The target is an EthD family reductase from an Alphaproteobacteria bacterium.

Target sequence: MSKTLIMVMVEKPESVSDNEFNRLYSDDHIPALLGVPGVHGAKRYKLNKVDGDLDVPTYFALYEVDSAETRSSEAWQTAANSGEWADKVRPLITKRMAITLDPID

Starting nanobody, numbered sequentially along its chain: QVQLVETGGGLVQAGGSLRLSCATSGFTFSLYDAGWYRQAPGKERELVASIAVDLETYYADSVKGRFTISRDNAKNTISLEMNSLKPDDTAVYYCNIRRNGHPDETNWGQGTQVTVSS

Modelled complex:
Amino acid sequence: MSKTLIMVMVEKPESVSDNEFNRLYSDDHIPALLGVPGVHGAKRYKLNKVDGDLDVPTYFALYEVDSAETRSSEAWQTAANSGEWADKVRPLITKRMAITLDPID
Amino acid sequence: QVQLVETGGGLVQAGGSLRLSCATSGFTFSLYDAGWYRQAPGKERELVASIAVDLETYYADSVKGRFTISRDNAKNTISLEMNSLKPDDTAVYYCNIRRNGHPDETNWGQGTQVTVSS
């Protein structure tokens, strides 16, 4: 039952309120990405704590996808660049990273 | 020492294509977000396209569908493929890098002229 997971981590820009950031992420960006072929689920998390010495952004989005190539697809790039999220939040993000995880089983 | 060198500019007829390249050196390129900006005479410098460390891209509305940004971390290069060029695309194009998570660490290339004739 395992799928490839893509974990996207971003820091909220100081100039965007928590409410607006989370509204646009959850109500605009995530639904757009769920429409991309090969995306089967998405769930958002906020960092609680890090045990150890790791500097990661605060907000996580985990996507269940067909393969590592799903995020690089034209459909994904088009969807990720759409909507109010792409206009108002994405240009202000200065810290981000992504990890792709393949299932072992 | 951080260096950014743009190449690939020139004169092209409307509807034509150009590919800009930016060679980088003197830093760990894979830790940086990268972008292309442009500045036409009498206008402010504007972001054209960017590609982050996690390969997320952004395009200004004026170039969506016509321009493609890419990066090659093994070769330390940033590219901008420009198709269906218009006279309004005439500008000096600048390569830019900014360290992910450290937005005050930013550097610019010298610029390369793109001129699109009608």

All structures and outcomes here come from computational prediction, and none has been measured in an experiment.

Problem: What does p.Glu56Asp, which shortens an acidic side chain in the binder's CDR2 loop, do to the starting design?

Solution: The modelled interface improves, and this variant becomes the current lead. Glu56 forms salt bridges with target Arg71 and Arg90, whereas Asp56 pairs with Arg90 and Arg96. Some packing against Arg71 and Arg90 is lost, but the shorter acid may place its charge more favorably.

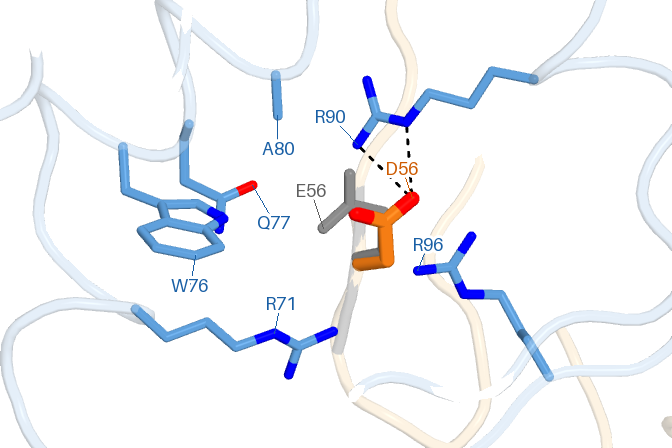
Close-up of p.Glu56Asp, with the old side chain gray, the new one orange, and target residues including Arg71, Arg90 and Arg96 blue. Dashes in these pictures mark polar contacts in a single prediction; the description keeps to bonds found in a majority of the models.

Problem: How does the current lead respond to a larger aromatic ring in CDR2, p.Tyr58Trp?

Solution: The replacement is predicted to stabilize the complex and is kept. Tyrosine rests against target Pro91; tryptophan covers Arg90 too and hydrogen-bonds to the Ala86 backbone, which plausibly explains the gain. Binder Asp56 also takes over from Thr57 in making a backbone hydrogen bond with Arg90.

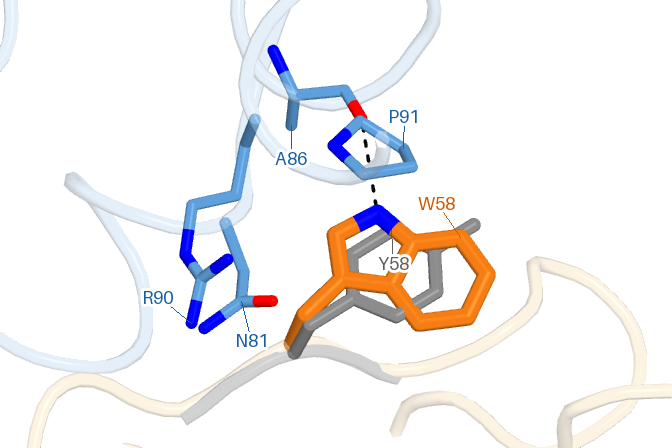
The p.Tyr58Trp replacement beside target Asn81, Ala86, Arg90 and Pro91.

Problem: What happens when p.Asp54Ala puts a methyl side chain in place of a CDR2 acid?

Solution: The modelled interface deteriorates sharply, and no reliable binding arrangement emerges. Asp54 forms salt bridges with target Arg71 and Arg96 and nestles against Met97 and Ala98. Alanine cannot pair with either arginine, so an anchor is probably lost.

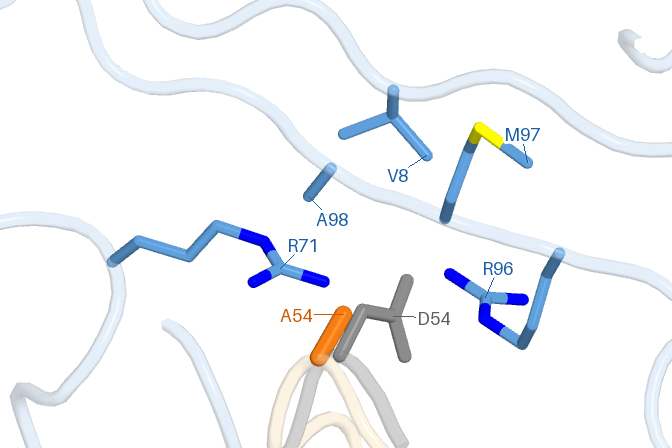
The p.Asp54Ala variant overlaid on the earlier pose, with target Arg71, Arg96, Met97 and Ala98.

Problem: How does an amide fare at the same position, with p.Asp54Asn?

Solution: It is predicted to destabilize the complex greatly, leaving the binder's placement uncertain. Asparagine retains aspartate's size and can form hydrogen bonds, but it is neutral. Together with alanine, it suggests that the target's arginines need a negative charge here.

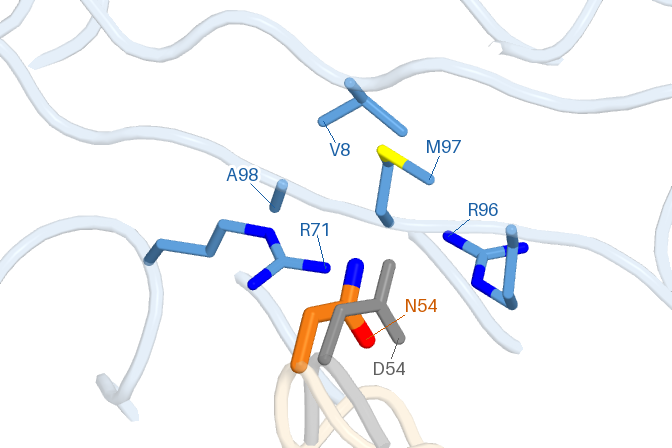
The p.Asp54Asn variant overlaid on the earlier pose, with target Arg71 and Arg96.

Problem: What follows from p.Val53Gln, which makes a CDR2 side chain longer and polar?

Solution: The modelled interface deteriorates severely. Valine only grazes target Arg96, while glutamine hydrogen-bonds to that residue's backbone. However, binder Asp56 loses its packing and backbone hydrogen bond with target Arg90, so the new bond may come at the cost of the loop's fit.

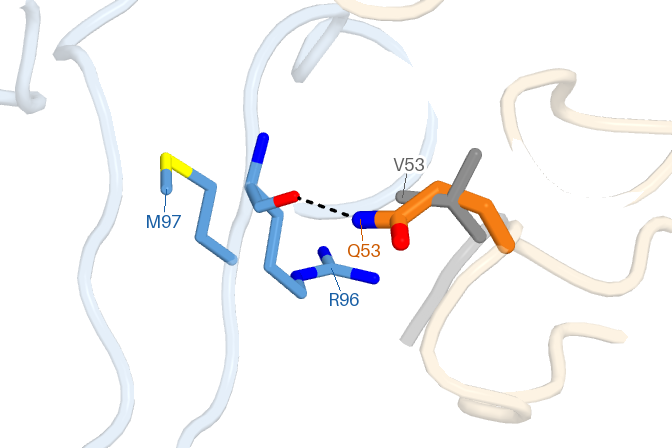
The p.Val53Gln replacement near target Arg96 and Met97.

Problem: What if p.Trp58Thr exchanges the CDR2 indole for a small side chain with a hydroxyl?

Solution: A large destabilization is predicted. Threonine hydrogen-bonds to target Arg90, but gives up the ring's packing on Arg90 and Pro91 and its bond to the Ala86 backbone. The order of tryptophan, tyrosine and threonine suggests that this patch rewards broad aromatic coverage.

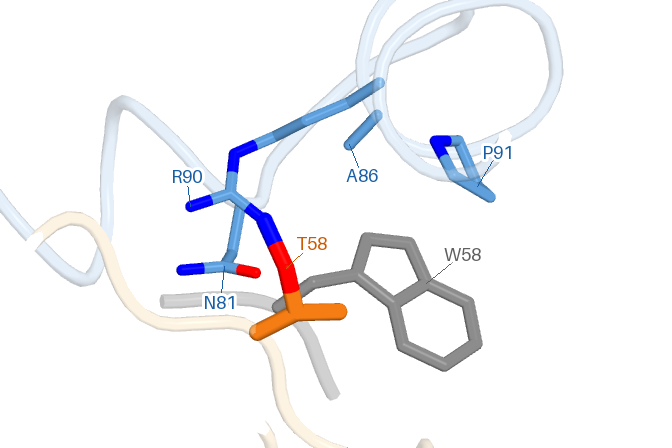
The p.Trp58Thr replacement beside target Ala86, Arg90 and Pro91.

Problem: In CDR3, what is the effect of the hydrophobic replacement p.Asn100Ile?

Solution: The modelled interface deteriorates greatly, with no dependable docking. Asn100 lies against target Lys95 and hydrogen-bonds to the backbone of Arg96. Isoleucine's side chain cannot make that bond, and its branching may crowd the target strand.

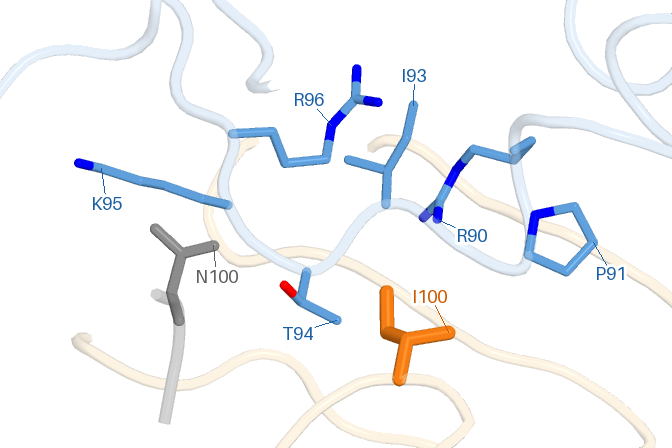
The p.Asn100Ile variant overlaid on the earlier pose, with target Thr94, Lys95 and Arg96.

Problem: How does p.Asn100Tyr perform, bringing both a ring and a hydroxyl to that position?

Solution: It is predicted to destabilize the complex severely, and its contacts cannot be trusted. Tyrosine can form hydrogen bonds, but its hydroxyl probably sits too far out to stand in for the amide at the target's Arg96 backbone.

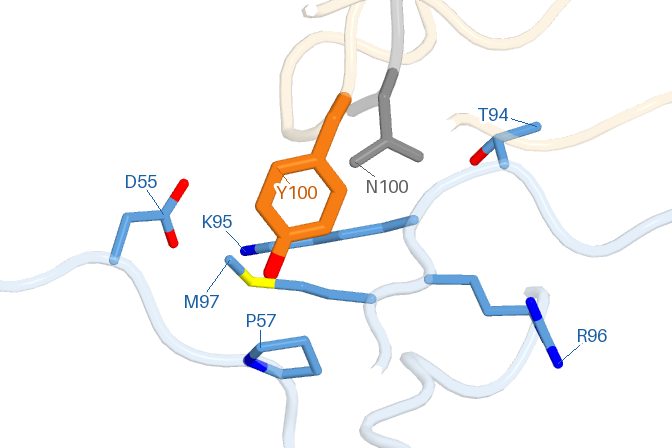
The p.Asn100Tyr replacement with target Thr94, Lys95, Arg96 and Met97.

Problem: Back in CDR2, what does the aromatic replacement p.Asp56Phe do?

Solution: The modelled interface deteriorates steeply, and the binder has no well-defined position. Phenylalanine cannot reproduce the salt bridges from Asp56 to target Arg90 and Arg96. Rings can stack on arginine, but that seems a poor substitute for charge pairing here.

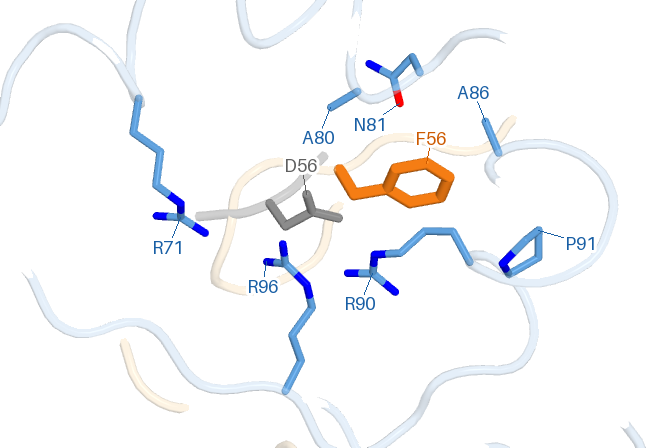
The p.Asp56Phe replacement among target Arg71, Arg90 and Arg96.

Problem: What about stiffening the loop at that site with p.Asp56Pro?

Solution: The prediction is a much less stable complex of uncertain geometry. Like phenylalanine, proline removes the charge facing the target's arginines. It also restricts the backbone and lacks an amide hydrogen, which could disturb the backbone bond with target Arg90.

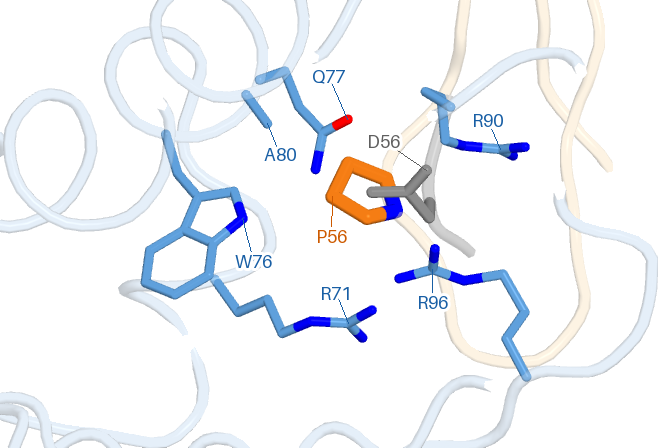
The p.Asp56Pro variant overlaid on the earlier pose, with target Arg71, Arg90 and Arg96.

Problem: How does p.Asp33Thr, which neutralizes an acid in CDR1, affect the current lead?

Solution: The modelled interface deteriorates drastically, and no convincing complex forms. Asp33 only brushes target Thr94, so its direct contacts do not explain the result. It might support the binder's loops or complement the positively charged site.

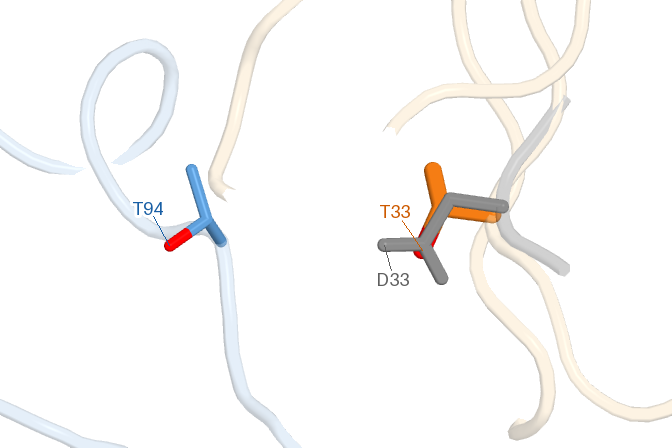
The p.Asp33Thr variant overlaid on the earlier pose, with target Thr94.

Problem: What comes of p.Asn100Asp, which adds a charge to CDR3 with little change in shape?

Solution: It is predicted to destabilize the complex strongly, leaving the binding mode unresolved. An acid near target Lys95 looks attractive, but aspartate cannot donate a hydrogen bond as the amide can. The bond to the target's Arg96 backbone may depend on that donor.

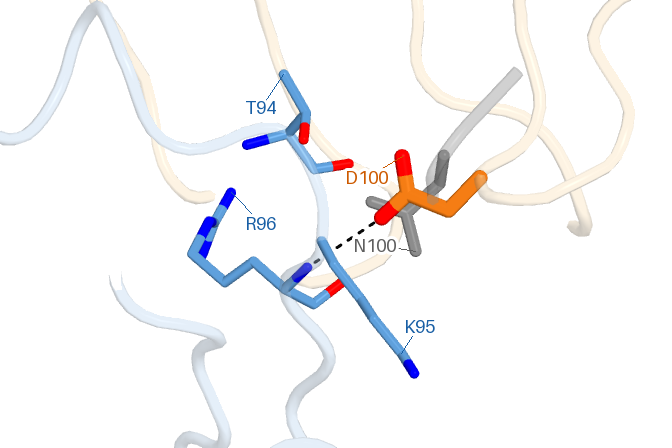
The p.Asn100Asp replacement beside target Thr94, Lys95 and Arg96.

Problem: What does a long, basic side chain do in CDR3, as in p.Gly101Lys?

Solution: A large deterioration of the modelled interface follows, without a settled pose. Gly101 makes a backbone-to-backbone hydrogen bond with target Thr94. Lysine may obstruct this close approach or disfavor a loop shape that glycine adopts easily.

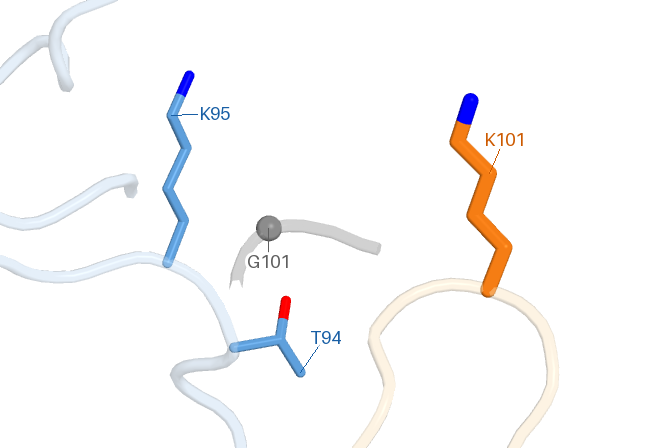
The p.Gly101Lys variant overlaid on the earlier pose, with target Thr94 and Lys95.

Problem: How does CDR1 respond to an aromatic residue, with p.Asp33Tyr?

Solution: The complex is predicted to be far less stable, and the binder cannot be placed reliably. The faint contact between Asp33 and target Thr94 again explains little. Since both threonine and tyrosine fare badly, the aspartate itself seems to matter.

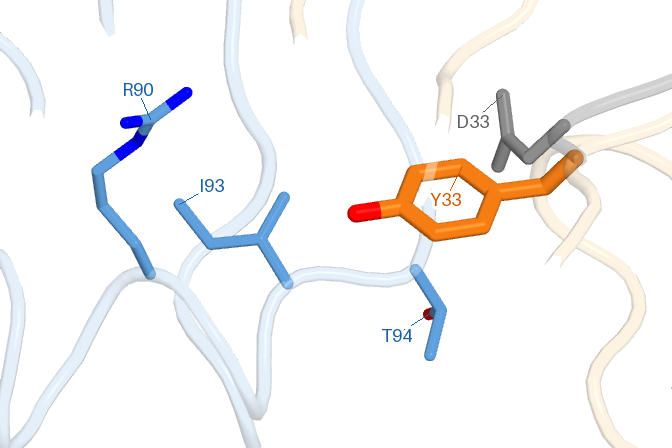
The p.Asp33Tyr replacement near target Arg90, Ile93 and Thr94.

Problem: What results when p.Ser50Asn trades a hydroxyl for an amide at the start of CDR2?

Solution: The modelled interface improves, making this variant the current lead. Serine scarcely reaches target Arg90, while the longer asparagine hydrogen-bonds to it, a likely source of the gain. Elsewhere, binder Arg98 gains packing against target Thr94, and binder Asp56 loses its packing against Arg90.

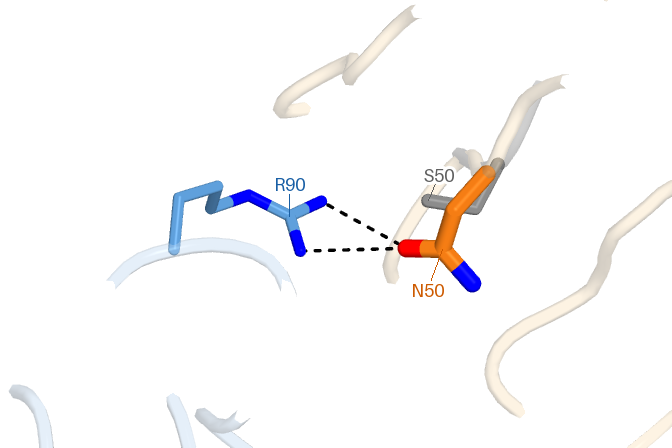
The p.Ser50Asn replacement with target Arg90.

Problem: With Asn50 in place, what does the small CDR3 replacement p.Gly101Ser do?

Solution: It is predicted to destabilize the complex greatly, and no credible pose remains. Serine is much smaller than lysine, yet it is also poorly tolerated. The backbone pairing with target Thr94 may require glycine's flexibility or its lack of a side chain.

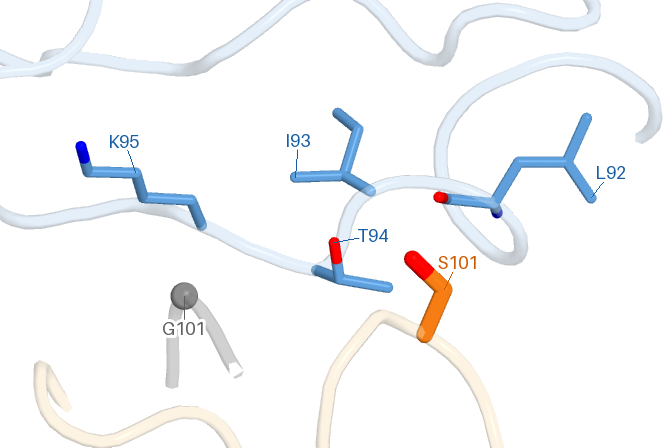
The p.Gly101Ser variant overlaid on the earlier pose, with target Ile93, Thr94 and Lys95.

Problem: What is the effect of p.Leu55Phe, an exchange of hydrophobic residues in CDR2?

Solution: The modelled interface deteriorates. Leucine makes marginal contact with target Gln77, and phenylalanine finds no consistent partner. Binder Thr57 also loses its backbone hydrogen bond with Gln77, suggesting that the ring shifts the loop and offers nothing in return.

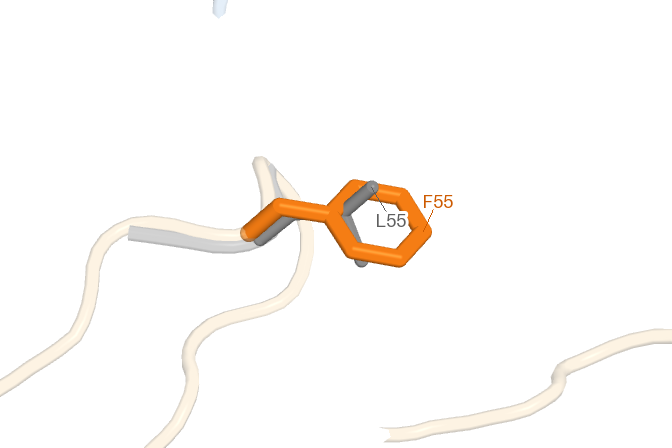
Close-up of p.Leu55Phe, with no target residue near enough to be drawn.

Problem: How does p.Asn100Tyr in CDR3 behave now that the current lead carries Asn50?

Solution: Once more it is predicted to destabilize the complex severely, with the pose in doubt. The added hydrogen bond in CDR2 apparently cannot compensate for removing the amide that fits against target Lys95 and the Arg96 backbone.

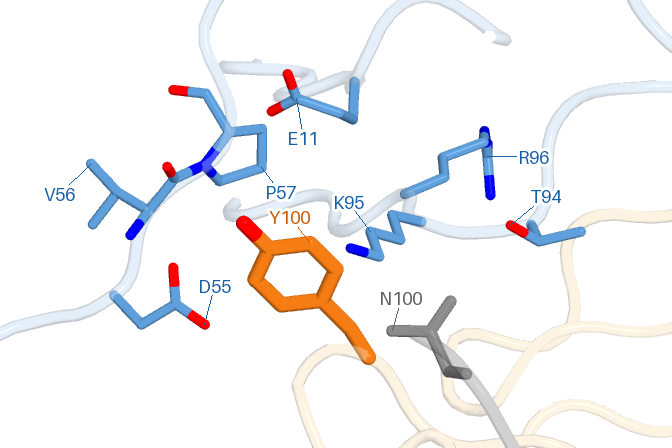
The p.Asn100Tyr replacement with target Asp55, Pro57, Thr94, Lys95 and Arg96.

The best design overall combines p.Glu56Asp, p.Tyr58Trp and p.Ser50Asn. Its interface is predicted with confidence and is greatly improved over the starting one.

Final sequence: QVQLVETGGGLVQAGGSLRLSCATSGFTFSLYDAGWYRQAPGKERELVANIAVDLDTWYADSVKGRFTISRDNAKNTISLEMNSLKPDDTAVYYCNIRRNGHPDETNWGQGTQVTVSS

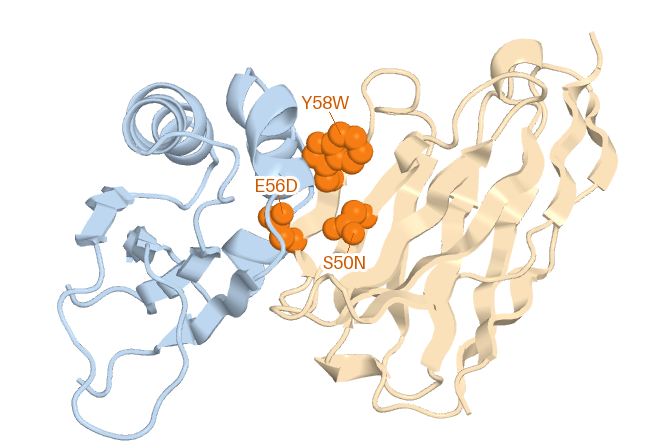
The whole final complex, with the target pale blue, the binder pale orange, and side chains that differ from the start as orange spheres.

The predictions favor a binder whose CDR2 meets target Arg71, Arg90 and Arg96 with short acids at positions 54 and 56, supported by an amide at 50. They favor tryptophan at binder position 58, where one ring covers target Arg90 and Pro91 and bonds to the Ala86 backbone. In CDR3 they favor Asn100 and Gly101, which hydrogen-bond to the target backbone at Arg96 and Thr94, while binder Arg98 and Pro103 rest against Thr94.

On the same computed evidence, it is best to avoid neutralizing the binder's acids at 54 and 56, shrinking residue 58, replacing the amide at 100 or adding a side chain at 101. Asp33, Val53 and Leu55 are also worth keeping: they hardly contact the target, yet every replacement tried there is predicted to destabilize the complex.